Student: The target is an ArnR1-like winged helix-turn-helix domain-containing protein from a Thermoprotei archaeon, and the binder is an 89-residue minibinder.

Target: MFMGNKVEESYKRFERYRALTYRFFRAYGALNILMLLELLGPASLLSEVARYTKGGAGLRLLEELGLVKRFKADRTEVVMLTDKGSRVARLLIQACDVILEGDRDG

Starting design: MNVEDLDDDEFEEFAYKQSEILRKALKSIKYKDKEHRKRAKGFIKVLKNFQRRRKPGEALNLYEFVLAVIEWALRNGYDLPEELQKLLQ

Co-folded model of the target and the binder:
């Protein structure tokens, strides 16, 4: 068993996360939409979140990552979290809550 | 029987039946929050749009939307028919 292999595997794993940081966590509109969808409930009309979409780029990224699903019912467009999207959104909200923690719960 | 055991035609009929039960339930709720009433009106509109056109191939989208709306209603403390609540299990 080589001790250096664990360090190398840690850096390999980090590089995957680092790539995600550039693609996803810099996409502030996508993060906002994802968290908003979870806070509103797992399904929303597009009109309820439209002011945060920045011309649709955030929603397209979320769709590409499998975090949301979009469809139309006649003229009304629906945006829904996938199961993965809900889990990611909850983790993001928890991270935000920790950062914003002012010892409110004691 | 599990929904997963239904063939395509059976699943479509089931999805549309649940959507109608949900639409009627949402219309009967006395909303305590103005924003909840506004959201529910939007959900009702989506359900009606699916039901009116009944376009082939949309049953899965409809069913997933139904589940999401049920979850929203239960999260916010609204009662729904037990038949709908069982779908989340």
């Amino acid at each position: 068993m080589f001790m250096g292999n664990k360090v190398e595997e840690s850096y390999k794993r980090f590089e995957r996360y680092r790539a995600l940081t550039y693609r996803f966590f810099r996409a502030y509109g996508a993060l906002n939409i994802l968290m908003l969808l979870e806070l509103l409930g797992p399904a929303s009309l597009l009109s309820e979140v439209a002011r945060y979409t920045k011309g649709g780029a955030g929603l397209r990224l979320l769709e590409e990552l499998g975090l949301v699903k979009r469809f139309k019912a006649d003229r009304t467009e629906v945006v829904m979290l996938t199961d993965k999207g809900s889990r990611v959104a909850r983790l993001l909200i928890q991270a935000c809550d920790v950062i914003l923690e002012g010892d409110r719960d004691g | 029987m599990n929904v997963e055991d239904l063939d395509d035609d059976e699943f479509e009929e089931f999805a549309y039946k649940q959507s109608e039960i949900l639409r009627k339930a949402l219309k009967s709720i006395k909303y305590k929050d103005k924003e909840h009433r506004k959201r529910a009106k939007g959900f009702i509109k989506v359900l009606k749009n699916f039901q009116r056109r009944r376009k082939p191939g949309e049953a899965l989208n409809l069913y997933e939307f139904v589940l999401a709306v049920i979850e929203w209603a239960l999260r916010n403390g609204y009662d729904l028919p037990e038949e709908l609540q069982k779908l989340l299990q």

How does the binder sit?

Tutor: Its second and third helices lie across the target's strands and neighboring loops. Binder F43, V46, F50 and F65 cover a hydrophobic patch formed by target A43, L45, F71, V78 and M80, while binder R39, R52, E64 and R75 form salt bridges around it. Every structure and outcome here is a model's prediction, not a laboratory measurement.

Student: What does F43L do in the second helix?

Tutor: Predicted binding is weaker. The phenylalanine rests against target L45, whereas leucine finds no lasting partner, and binder V46 loses L45 too. The smaller side chain probably fills this space less well.

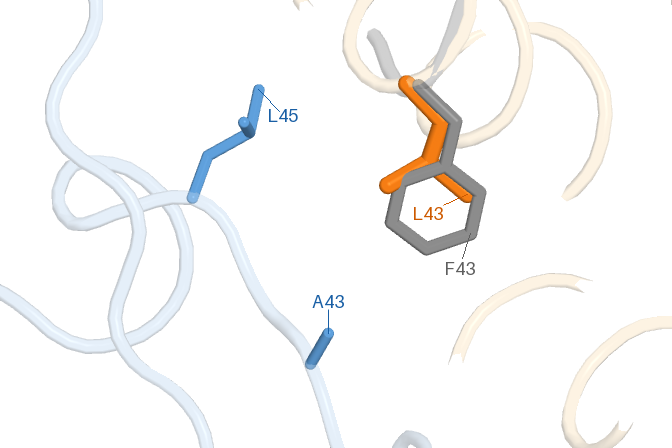
F43L near target A43 and L45, with the old side chain gray, the new one orange and target residues blue. Here and below, any dashes link polar atoms that lie close in one sampled model; the text follows the consensus of the predictions, so the two can differ.

Student: And E64L/E71Q, in the third helix?

Tutor: The pair is predicted to be tolerated. Leucine trades a salt bridge with target K69 for packing against that lysine, and glutamine keeps the contact with target P42. Neither negative charge seems essential, but the template, our best design so far, stays unchanged.

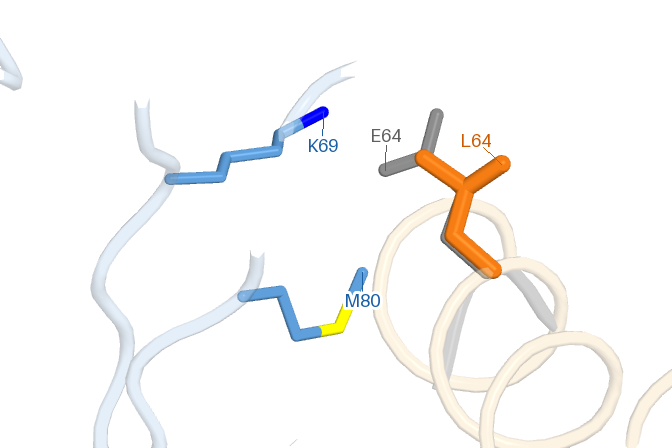
E64L beside target K69 and M80.

Student: What about K24Q/E64D?

Tutor: Computed binding is about the same. The shorter aspartate still pairs with target K69 and also touches target M80. Binder position 24, in the first helix, has no steady target contact either way.

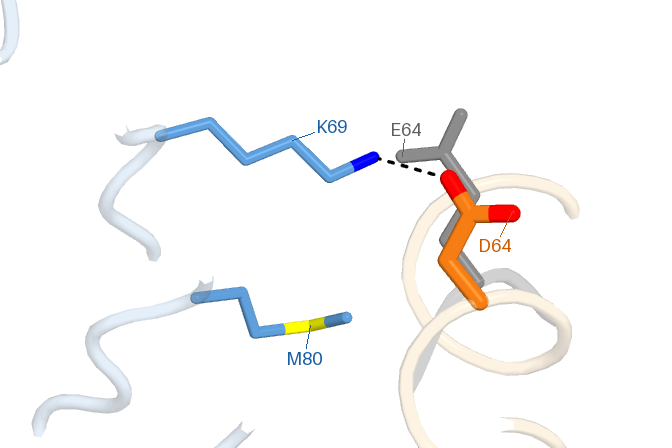
E64D with target K69 and M80.

Student: How does F43I/N61Y fare?

Tutor: It is far less likely to bind, by the model, which cannot place it reliably. It replaces both the ring against target L45 and an asparagine that hydrogen-bonds to target K69. Either change could be responsible.

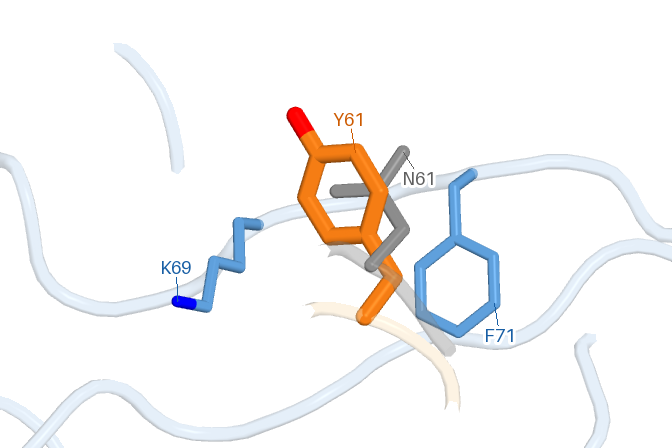
N61Y near target K69 and F71.

Student: What happens with K17R/N49Q?

Tutor: This mutant is expected to enhance affinity and becomes the template. Binder N49 hydrogen-bonds to the backbone of target A73; the longer glutamine instead reaches the backbone of target D74, R75 and T76, plus the T76 side chain. Binder R53 also takes over from R52 in pairing with target D74. Position 17 stays off the interface, so glutamine is the likelier cause, though it is not tested alone.

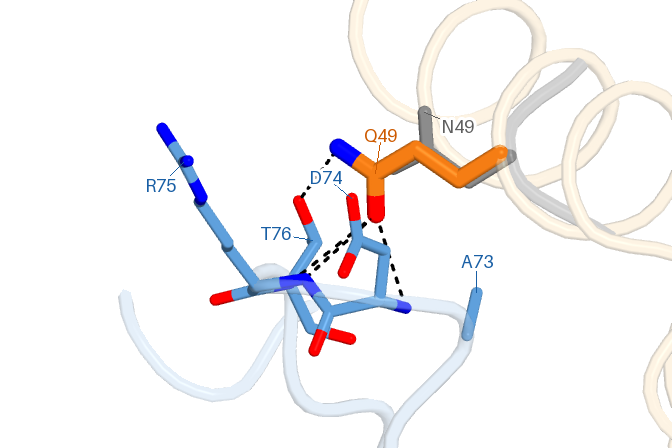
N49Q alongside target A73, D74, R75 and T76.

Student: What does N61L do to that template?

Tutor: Computed binding goes down sharply. Leucine still lies against target F71 but cannot hydrogen-bond to target K69, and binder F43 and V46 slip off target L45. This third-helix position appears to need a compact polar group.

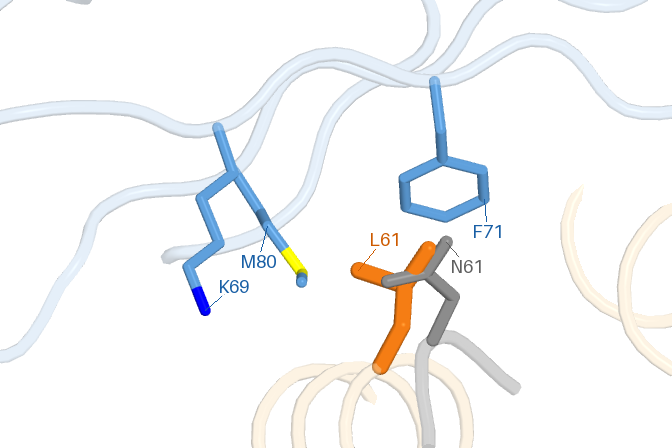
N61L among target K69, F71 and M80.

Student: And E58K/F65M?

Tutor: Predicted binding hardly changes, so the template stands. Binder E58 only grazes target K72 and A73, and lysine makes no steady contact. Methionine keeps target V78 and gains F71 while giving up A43 and M80, suggesting that a flexible hydrophobic chain can substitute for the ring.

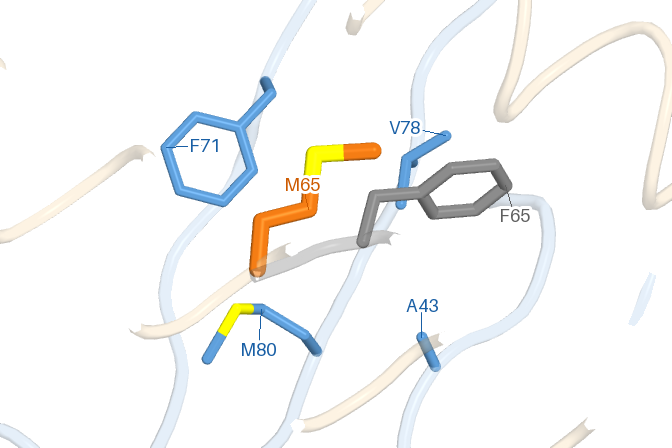
F65M with target A43, F71, V78 and M80.

Student: How about F50R/E71V?

Tutor: It is predicted to be very damaging, with no trustworthy pose. Arginine puts a charge where binder F50 covers target F71 and A73, and valine, a poor helix former, replaces the glutamate against target P42. Both are plausible liabilities.

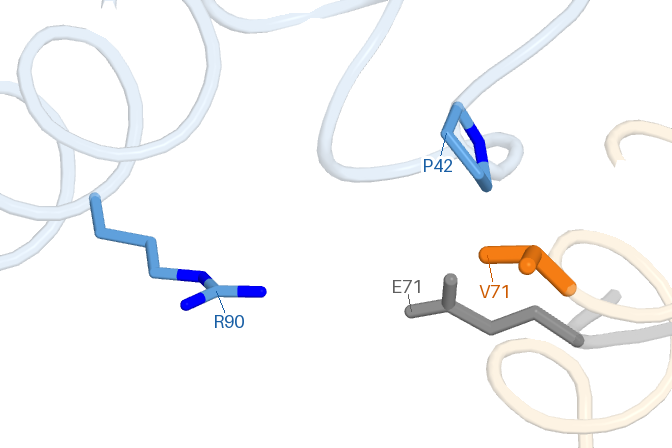
E71V near target P42 and R90, with the mutant laid onto the template's pose.

Student: What comes of R39Y/G42W?

Tutor: Predicted binding is much weaker, and the model settles on no arrangement. Binder R39 bonds to target S44, E48 and the backbone of L40 and A43, a network tyrosine is unlikely to reproduce. Tryptophan may also crowd target L45, which the glycine just brushes.

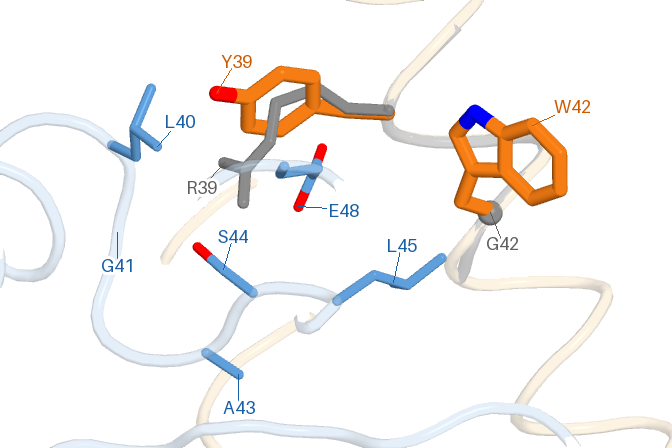
R39Y/G42W near target L40, A43, S44, L45 and E48, overlaid on the template's pose.

Student: And R39M/A68F?

Tutor: This pair is expected to reduce affinity greatly, again without a dependable pose. Methionine lacks arginine's hydrogen-bonding groups, and phenylalanine adds bulk where binder A68 sits against target P42 and A43. Their effects cannot be separated.

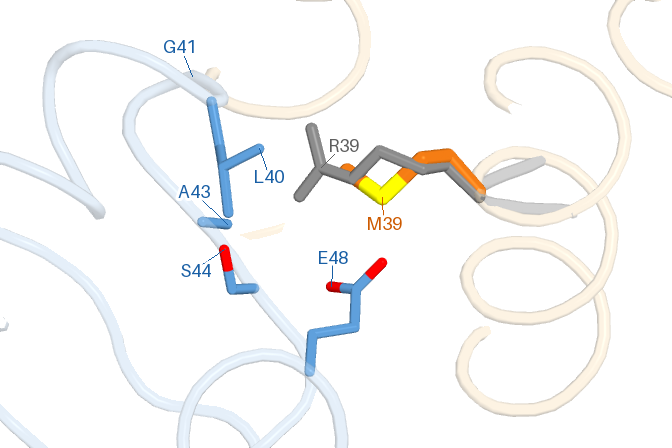
R39M near target L40, A43, S44 and E48, overlaid on the template's pose.

Student: What about G42N/E64A?

Tutor: Computed binding goes down. Asparagine presses against target L45, while alanine loses the salt bridge and scarcely reaches target K69 or M80. The earlier leucine mutant manages without that bridge, so lost packing at 64 or added bulk at 42 may matter more.

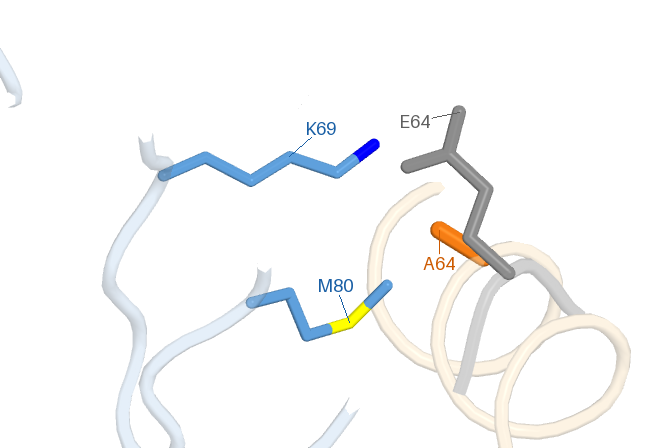
E64A facing target K69 and M80.

Student: How does F43L/A68V do?

Tutor: By the model, it is much less likely to bind. Leucine again loses target L45, while valine keeps target P42 and A43 and adds M80. F43L alone costs less in the starting design, hinting that the branched valine fits poorly despite its extra contact.

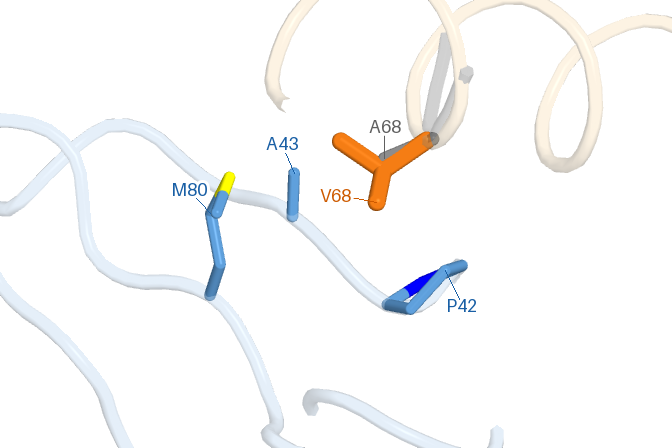
A68V against target P42, A43 and M80.

Student: And F43Y/F50W?

Tutor: Predicted binding is weaker. Tyrosine leaves target L45 for A43, hydrogen-bonding to its backbone, and tryptophan keeps target F71 and A73. Binder E71 loses target P42. The larger rings may shift the helices, but the contacts give no clear cause.

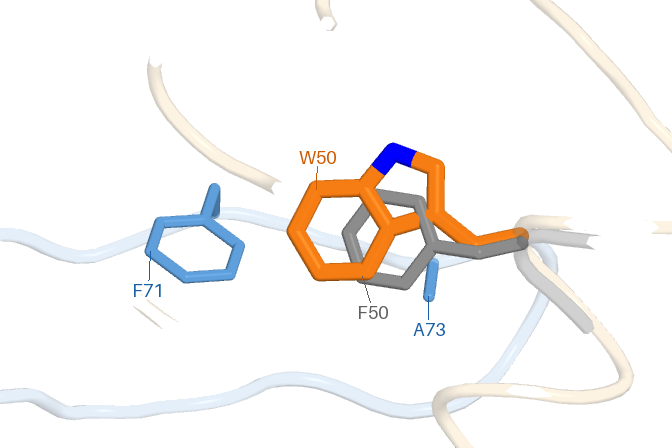
F50W beside target F71 and A73.

Student: What does G42E/W72M do?

Tutor: The model rates it as highly damaging. Glutamate touches target L45 and hydrogen-bonds to T76; methionine meets target G41, P42 and A43, where tryptophan only skims L40. However, binder R39 loses its backbone bonds to target L40 and A43, so the new contacts may come at the expense of better ones.

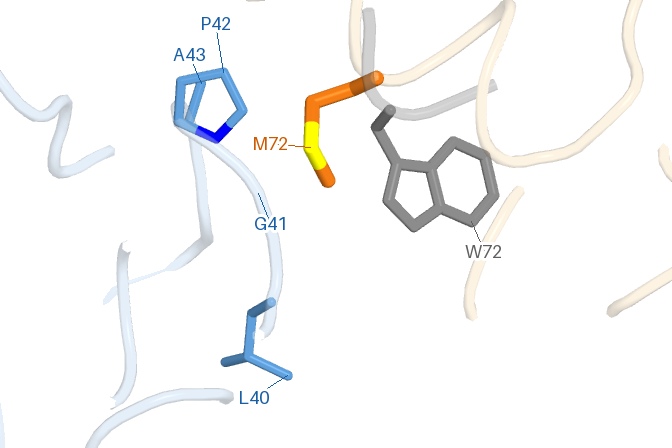
W72M near target L40, G41, P42 and A43.

Student: What about R39N?

Tutor: It is predicted to be advantageous, and becomes the template. Asparagine gives up the salt bridge with target E48 and the bonds to the L40 and A43 backbone, but keeps S44 and bonds to the L45 backbone. Binder F43 moves from target L45 onto A43 and S44. A short polar side chain apparently allows a better fit, so arginine is not required.

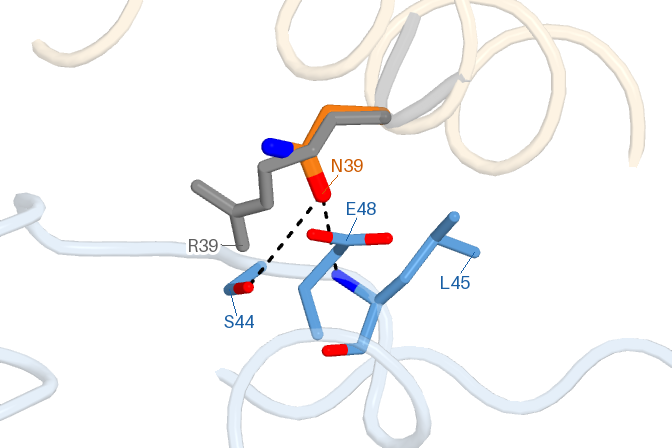
R39N with target S44, L45 and E48, the old binder laid onto the new pose.

Student: And A59K, in the third helix?

Tutor: Computed binding stays about level, and the template is kept. Neither side chain holds a contact with the target. Elsewhere, binder E64 gains packing on target K69 and M80 while binder N39 loses its bond to target S44.

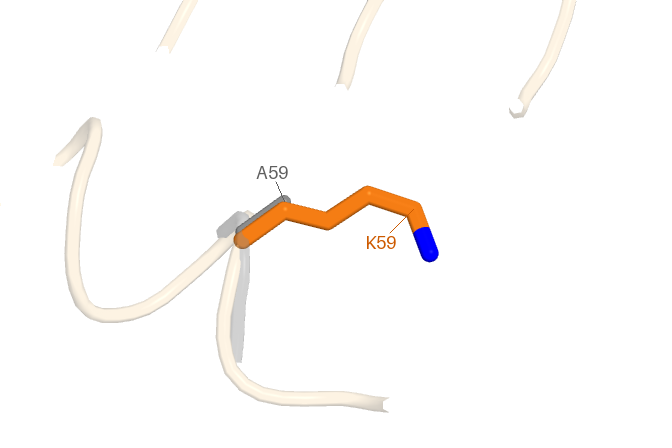
A59K, with no target residue close enough to draw.

Student: How does F43M/F50I fare?

Tutor: It is expected to reduce affinity sharply. Methionine retains target A43 and V78 but loses S44, and isoleucine still touches target F71. So similar a set of contacts hardly explains the drop; perhaps flat rings cover this surface better.

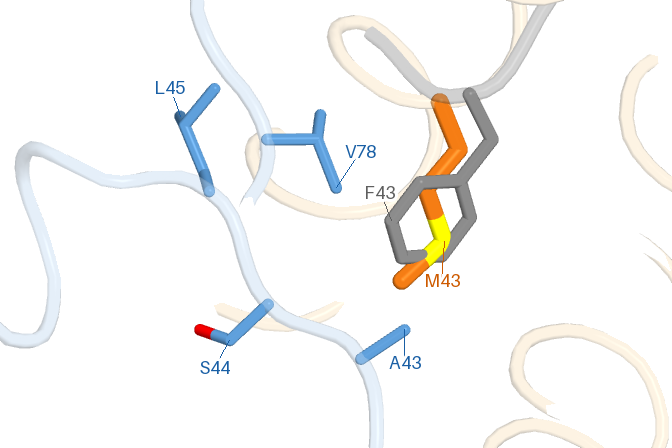
F43M among target A43, S44, L45 and V78.

Student: What happens with E35S/N76R?

Tutor: Predicted binding is stronger, and this becomes the template. Binder E35 sits close to the like-charged target E48, and serine replaces that likely repulsion with a hydrogen bond. Binder N76 barely reaches target L40, whereas arginine bonds to the backbone of L40 and G41. Binder R75 also gains target G41 and P42. Either substitution, or both, may help.

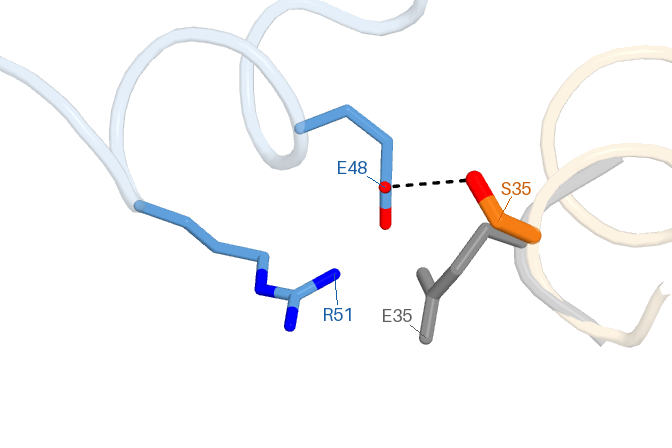
E35S near target E48 and R51.

Student: Which design is best overall?

Tutor: That one, carrying K17R/E35S/R39N/N49Q/N76R. It is far more likely to bind than the starting design, by the model, and its predicted interface is confident.

Final design: MNVEDLDDDEFEEFAYRQSEILRKALKSIKYKDKSHRKNAKGFIKVLKQFQRRRKPGEALNLYEFVLAVIEWALRRGYDLPEELQKLLQ

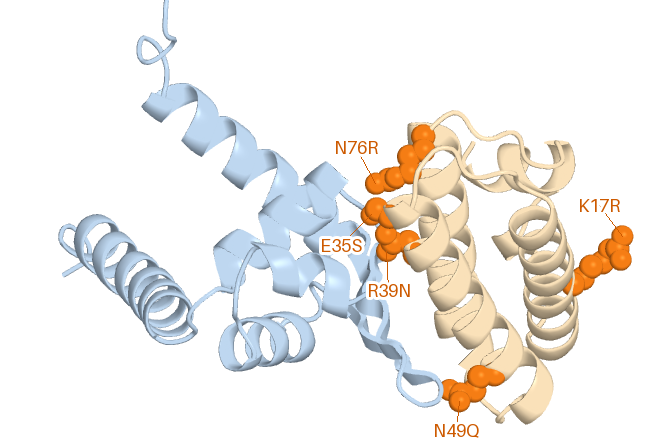
The final complex, with the target pale blue, the binder pale orange and side chains that differ from the start as orange spheres.

Student: So what does this target want from a binder?

Tutor: The predictions favor a hydrophobic center over target A43, F71, V78 and M80: phenylalanine at binder 43 and 50, valine at 46, and phenylalanine or methionine at 65. Around it they favor hydrogen bonds: asparagine at 61 for target K69, asparagine at 39 for target S44 and the L45 backbone, and glutamine at 49 for the backbone around target A73. Serine at binder 35, facing target E48, and arginines at binder 75 and 76, reaching the backbone around target G41, complete the rim. Binder 64 accepts an acid or leucine.

They argue against replacing binder F43 or putting leucine at 61. More tentatively, since the evidence comes from paired substitutions, they disfavor replacing binder F50, enlarging G42 or A68, and placing a negative charge beside target E48.